The target is a bacterial four-helix bundle protein. Its site is a patch of neighbouring helices and adjoining loops, combining aromatic side chains, exposed backbone and several basic residues. The binder is a nanobody of 118 residues, numbered sequentially along the chain rather than by an antibody scheme. All structures and outcomes here are computed predictions, and real binding may differ.

Target sequence: MSNENLKQRTKKFALDVIKLVETLPNDRTSHVLGGQLLRAGTSVGANYRAACRARSAADFISKIGIVEEEADESSYWIELLVDAGKLEADKSGPLLDESGELVAISVGSINTARRNNARKSAKPSANRIPHSALRTPH

Starting nanobody: EVQLQESGGGLVQAGGSLRLSCAASGSVSDIFQMGWYRQAPGKQREVVAVIYSGGGTEYVDSVKGRFTISRDNAKNTVYLQMNSLKPEDTAVYYCNVVRIINGLTEEWGKGTLVTVSS

In silico complex, binder last:
């Protein structure tokens, strides 16, 4: 019933990545690619924790951008391990789904932070700031 | 979910001071940003000051040097010290909290009235 917060969710993702890497074959390709996946997958939560301590909206956006990148990179290494025949496709599905969701959450968080930052920067005028349901254009 | 309770508003003469408080309760560990906004009659709500979880602060230009935002982490309370008050500072002041829960979510207080007489 209680919602899992994103700190705990990203830690669980890191632990699931660790578990997946430990199932890889004992060969050079698996060691190298598994090492890349391990770095990226464990970095997601580490950078999320840094974003939670951001000193400004811009700092938050920058740090969540890193979370997005590491989550997307994790997806890439998992896909590459599957395509290289080092990981069974049916064992990768849950982790690929989760990394994709973390990317989507990261993108959504950046967009929300940009809209809030734009609202704080708007000059007092007759013109209204768009409602939160609309994305701020570049 | 976070509940917000503002206090400290009232009537004060120009040049005077007030201190606003906003106590946050509930799921307070995920707070990214706390702040104060104000809305004068017939105007849109505007930012006054914000304080980030990392300690950074931002102020609207019209209050810089006069207002100070601070936070007591043990009490999950944000304060706005308002010095050298002017009639144009008259507004309802709202506490605002931004939390990190599957993205960012905002919570607002009910507001506290500050009236500055000339």
């Amino acid at each position: 019933m209680s919602n899992e917060n994103l700190k705990q969710r990203t830690k669980k993702f890191a632990l699931d990545v660790i578990k997946l890497v430990e199932t890889l074959p004992n060969d050079r390709t698996s060691h190298v690619l598994g090492g890349q996946l391990l770095r990226a997958g464990t970095s997601v939560g580490a950078n999320y924790r840094a974003a939670c301590r951001a000193r400004s909206a811009a700092d938050f956006i920058s740090k969540i951008g890193i979370v997005e990148e590491e989550a997307d990179e994790s997806s890439y290494w998992i896909e590459l391990l599957v395509d290289a025949g080092k990981l069974e496709a049916d064992k990768s599905g849950p982790l690929l789904d989760e990394s994709g969701e973390l990317v989507a959450i990261s993108v959504g968080s950046i967009n929300t932070a940009r809209r809030n930052n734009a609202r704080k920067s708007a000059k007092p005028s007759a013109n209204r700031i768009p409602h939160s349901a609309l994305r701020t254009p570049h | 979910e976070v509940q917000l309770q503002e206090s400290g508003g009232g009537l004060v003469q120009a040049g005077g001071s007030l201190r606003l408080s906003c106590a946050a309760s509930g799921s307070v560990s995920d707070i990214f940003q706390m702040g104060w906004y104000r809305q004068a009659p017939g105007k849109q709500r505007e930012v006054v000051a914000v304080i980030y979880s990392g300690g950074g602060t931002e102020y609207v230009d019209s209050v810089k040097g006069r207002f100070t935002i601070s936070r007591d982490n043990a009490k999950n309370t944000v304060y706005l010290q308002m010095n050298s008050l002017k009639p144009e500072d008259t507004a309802v002041y709202y506490c605002n909290v931004v939390r990190i829960i599957n993205g960012l979510t905002e919570e607002w207080g009910k507001g506290t009235l500050v009236t500055v007489s000339s």

Each edit is made to the nanobody, in the best design so far, called the parent.

The first design makes F32→W in CDR1, where phenylalanine rests against the target's F60. The edit is worth a look because it is predicted to impair binding. The variant cannot be placed reliably on the target, and the larger indole may not fit beside F60.

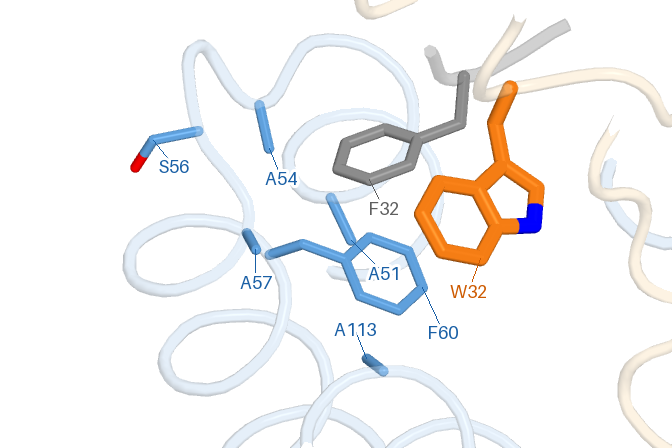
F32→W near target A57, F60 and A113, with the old side chain gray, the new one orange and target residues blue. Only one of the repeated predictions is pictured each time, with dashes for its possible hydrogen bonds; the text goes by what most predictions agree on, which may be fewer bonds.

L104→P replaces a CDR3 leucine that lies against the target's F60, T112 and A113. With it applied, binding is expected to fall. No dependable complex emerges. Proline probably both shortens the hydrophobic reach and constrains the loop.

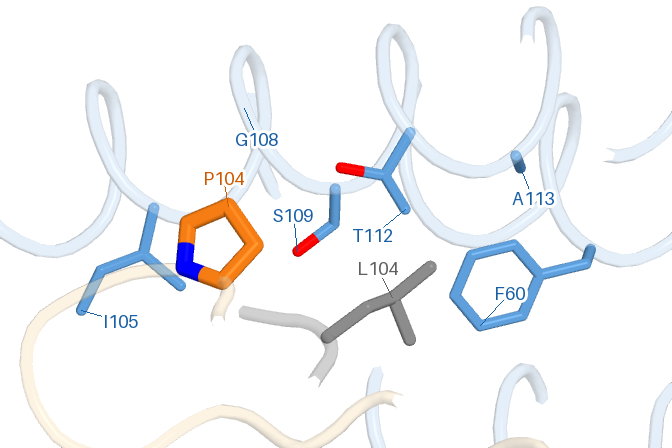
L104→P beside target F60, T112 and A113.

G56→I alters a CDR2 glycine that only grazes the target's R55. When binding is assessed, the variant is predicted to bind less strongly than the parent. Its placement is uncertain, and the loop may need the backbone freedom of glycine.

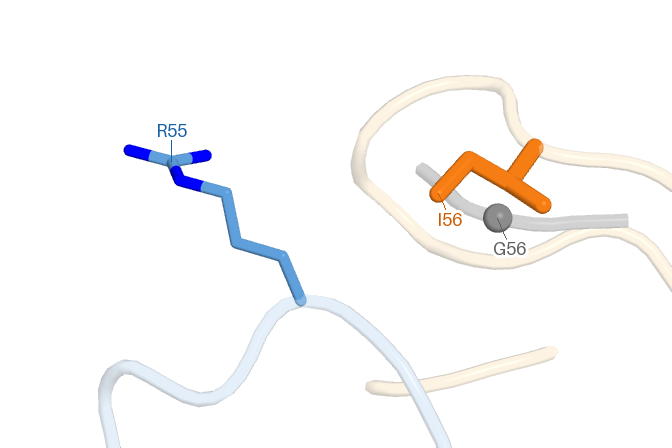
G56→I beside target R55.

N102→K changes a CDR3 asparagine in light contact with the target's L6, R9 and I105. The edit merits attention because it impairs modelled binding. Lysine brushes R9 and I105, and the nanobody shifts so that its I100 trades target C52 for L6. A positive charge near R9 may be unwelcome.

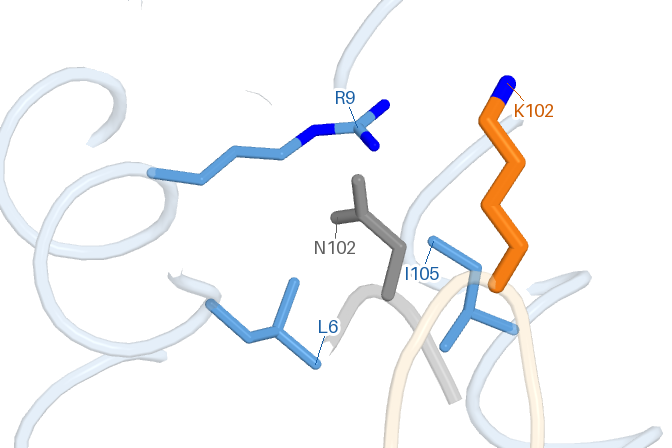
N102→K among target L6, R9 and I105.

G56→S puts a small polar side chain on the glycine at the edge of target R55. With this edit, predicted binding is greatly reduced, and no clear binding mode appears. Serine fares worse than the larger isoleucine, so bulk alone is an unlikely explanation.

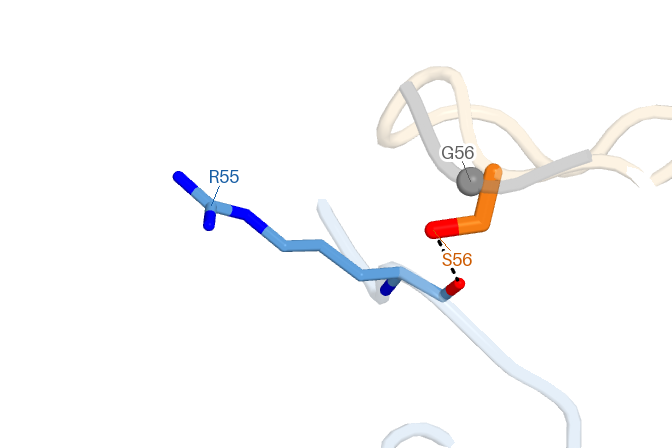
G56→S beside target R55.

N102→V makes the residue that skims target L6, R9 and I105 hydrophobic. On assessment, the variant is expected to bind about as strongly as the parent, which is retained. The nanobody moves, leaving valine in faint contact with target M1 and I105. One marginal set of contacts seems to replace another.

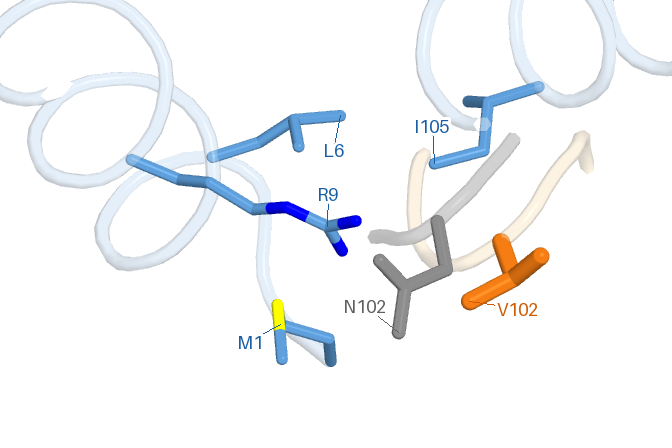
N102→V with target M1, L6, R9 and I105.

G54→H replaces a CDR2 glycine whose backbone hydrogen-bonds to target R55 and to the backbone of target A54. The edit is of interest because it severely impairs predicted binding. The variant has no reliable placement. Such close pairing of backbones probably leaves little room for a side chain, or requires a conformation suited to glycine.

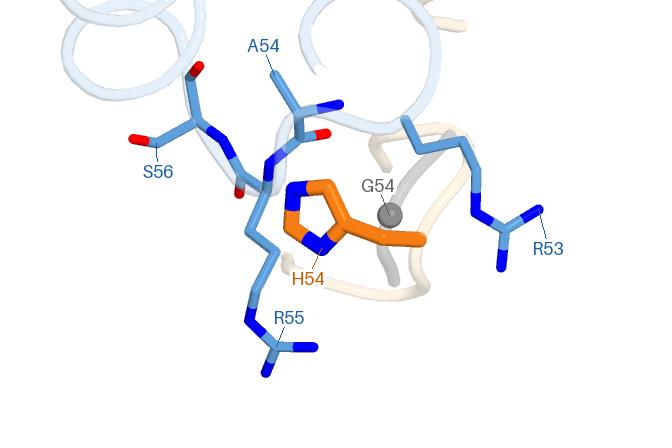
G54→H laid onto the parent's pose, near target A54 and R55.

E58→Q neutralizes a CDR2 glutamate on the fringe of target S56 and K120. With the amide in place, computed binding is reduced. The new contacts are uncertain, but because shape hardly changes, lost attraction to K120 is a plausible cause.

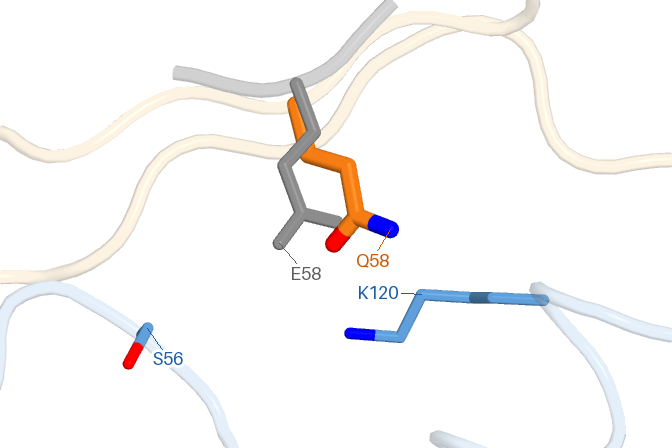
E58→Q near target S56 and K120.

S53→L replaces a CDR2 serine that hydrogen-bonds to the backbone of target C52. Assessed against the parent, the variant is predicted to bind far less strongly. No trustworthy arrangement is found. Leucine has no hydroxyl and probably crowds a close polar contact.

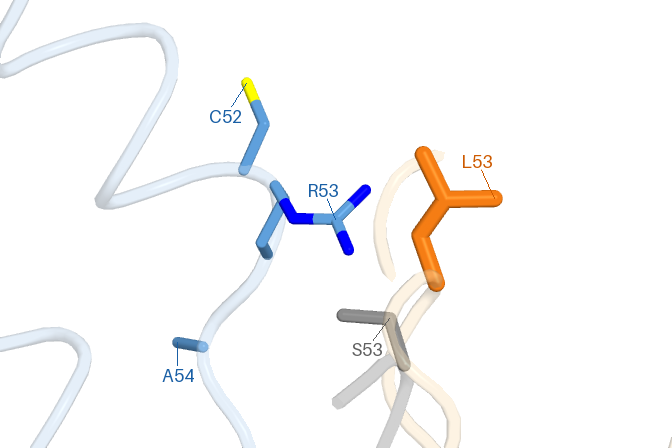
S53→L beside target C52, R53 and A54.

Y52→L removes a CDR2 tyrosine that lies along target R55, S56 and A57 and hydrogen-bonds to target K120. The edit deserves a look because it sharply impairs modelled binding. The complex is left ill defined. Leucine offers neither a flat ring nor a polar tip, so it presumably cannot bridge these two parts of the target.

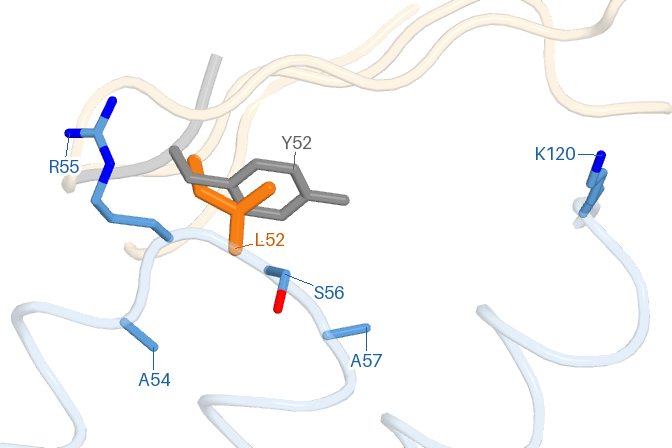
Y52→L with target R55, S56, A57 and K120.

G56→K brings a long, charged side chain to the glycine bordering target R55. With it applied, binding is expected to weaken, and the variant's position is again unclear. Charge repulsion may contribute, but losses with hydrophobic, polar and basic replacements suggest a need for glycine itself.

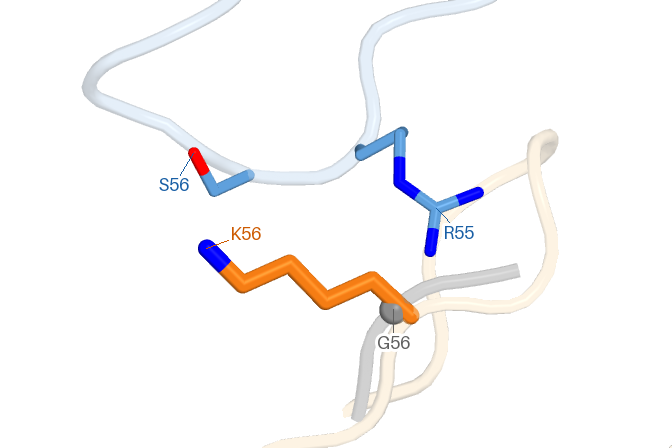
G56→K laid onto the parent's pose, near target R55 and S56.

R99→L changes a CDR3 arginine that makes no lasting contact with the target. When assessed, the variant is predicted to bind far more strongly, and it becomes the parent. Leucine makes no lasting contact either, but the nanobody shifts. Its D30 now meets target K7 and C52 and hydrogen-bonds to target Y48, while its I100 leaves C52. The benefit appears indirect, perhaps from reshaped loops or from less positive charge facing a basic site.

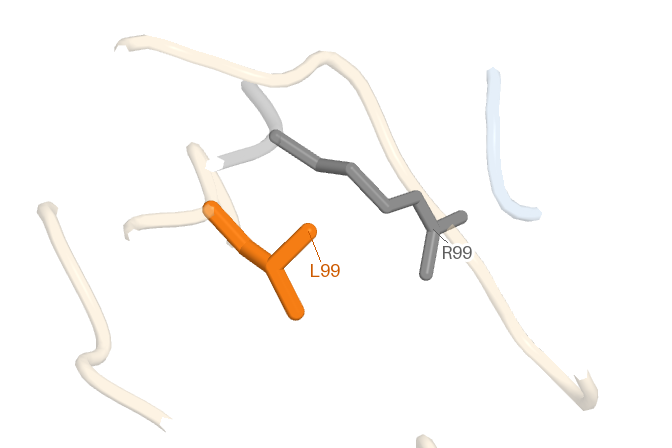
R99→L, with no target residue close enough to be drawn.

I100→P replaces a CDR3 isoleucine seated against the target's Y48 and F60. The edit is notable because it greatly impairs predicted binding. Proline only grazes target L6 and Y48. In the shifted complex, the nanobody's D30 loses its hydrogen bond to Y48, and its F32 leaves target A57 and A113. Isoleucine may therefore help to position CDR1 as well as cover the aromatic patch.

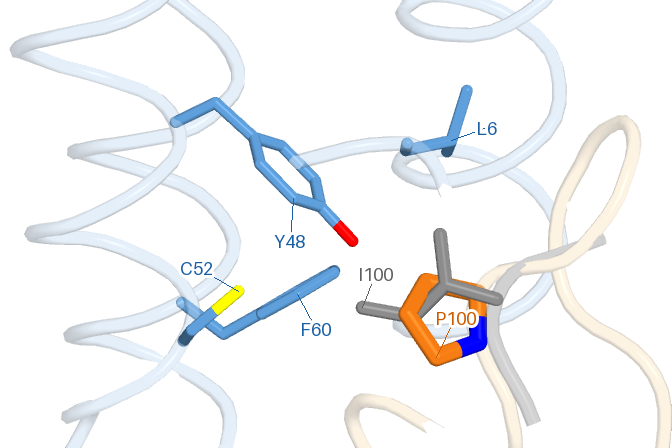
I100→P among target L6, Y48, C52 and F60.

S29→F enlarges a CDR1 serine that touches the target's N3. With this edit, computed binding is enhanced, and the design becomes the parent. Phenylalanine keeps the N3 contact, the nanobody's D30 gains packing against target Y48, and its Q44 loses contact with target P124. The ring may cover N3 better or help to seat the adjacent aspartate.

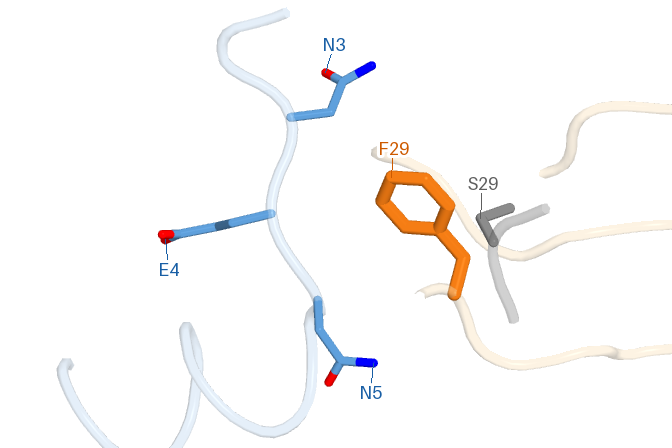
S29→F beside target N3, E4 and N5.

S53→R returns to the serine hydrogen-bonded to the backbone of target C52. On assessment, the variant is expected to bind much less strongly than the parent. Arginine lands near the target's K7, and the nanobody's D30 loses its contacts with target Y48 and C52. Repulsion probably adds to the problem it shares with leucine, too much bulk in place of a small hydroxyl.

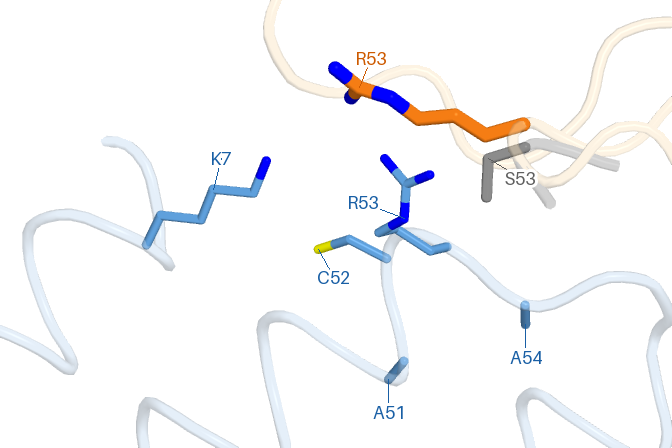
S53→R near target K7, C52 and A54.

D30→P removes a CDR1 aspartate that nestles against target K7, Y48 and C52, with a salt bridge to K7 and a hydrogen bond to Y48. The edit bears examining because it severely impairs modelled binding. Proline keeps only the C52 contact. The nanobody shifts, gaining some contacts but losing others, including hydrogen bonds from its Y37 to target R119 and its N102 to target R9. The missing carboxylate is a likely cause, though backbone strain may contribute.

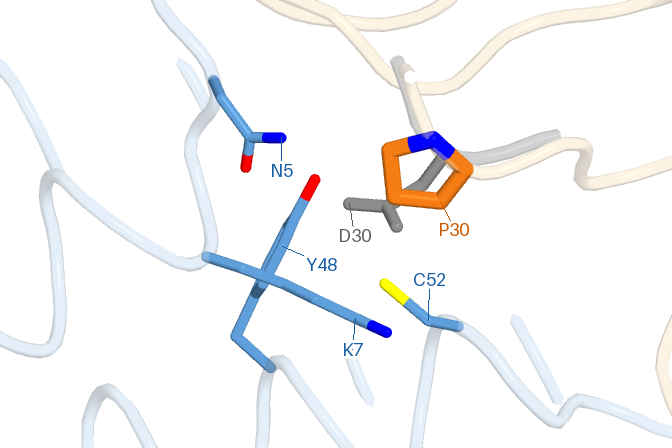
D30→P with target N5, K7, Y48 and C52.

N102→G removes a side chain that, in this parent, hydrogen-bonds to target R9 and rests on target I105. With it applied, predicted binding is reduced. Glycine merely brushes target L6 and I105, while the nanobody's Q44 gains a contact with target L134. Since valine is tolerated in the earlier parent, lost bulk or a looser loop may matter as much as the hydrogen bond.

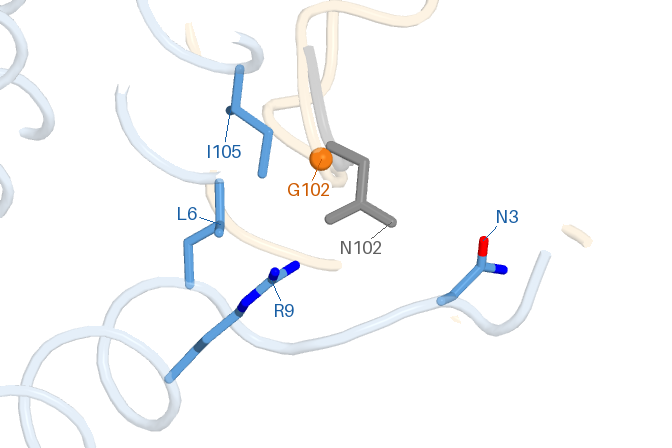
N102→G among target N3, L6, R9 and I105.

F32→Y adds a hydroxyl to the CDR1 ring that now contacts target A57, F60 and A113. Assessed for binding, the variant is predicted to hold more strongly than the parent, and the edit is kept. Tyrosine retains packing only against F60, and the nanobody's Q33 loses a hydrogen bond to target K120. These contacts do not explain the gain.

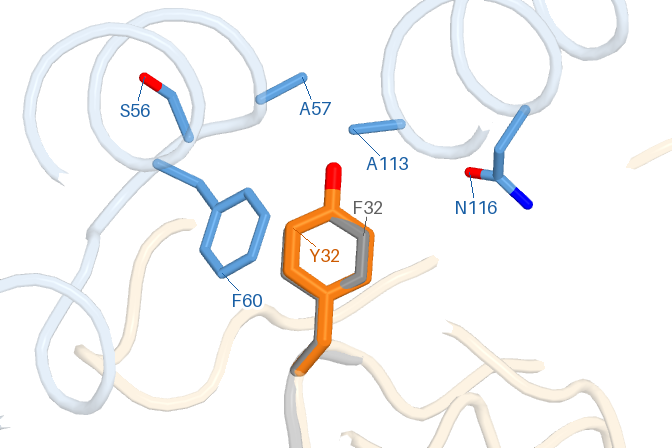
F32→Y near target A57, F60, A113 and N116.

The best design carries R99→L, S29→F and F32→Y. It is predicted to bind far better than the starting nanobody, and its interface is modelled with confidence.

Final nanobody: EVQLQESGGGLVQAGGSLRLSCAASGSVFDIYQMGWYRQAPGKQREVVAVIYSGGGTEYVDSVKGRFTISRDNAKNTVYLQMNSLKPEDTAVYYCNVVLIINGLTEEWGKGTLVTVSS

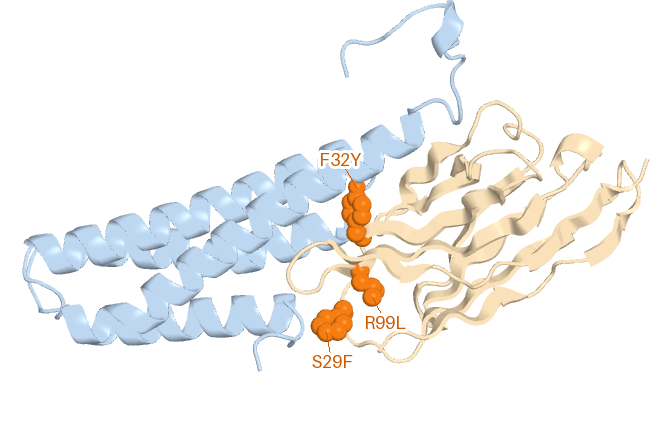
The whole final complex, with the target pale blue, the nanobody pale orange and side chains that differ from the start as orange spheres.

The predictions favor a binder that covers the target's aromatic patch with well-fitted side chains. The nanobody's I100 spans target Y48 and F60, while its L104 lies between F60 and the helix bearing T112 and A113. Position 32 does best with a single aromatic ring, tyrosine ahead of phenylalanine. In CDR2, the favored arrangement is tyrosine at 52, a small hydrogen-bonding serine at 53 and glycines at 54 and 56, which together follow the target from C52 to A57.

Around this core, acidic residues meet the target's basic ones: the nanobody's D30, E58 and E106 pair with target K7, K120 and R119, respectively. The predictions also prefer phenylalanine to serine at 29, and leucine to arginine at 99, even though that position makes no steady contact. Position 102 accepts asparagine or, in the starting design, valine. They disfavor proline at 30, 100 or 104, tryptophan at 32, large side chains at 53, lysine or glycine at 102, loss of the charge at 58, and replacement of the glycines at 54 and 56.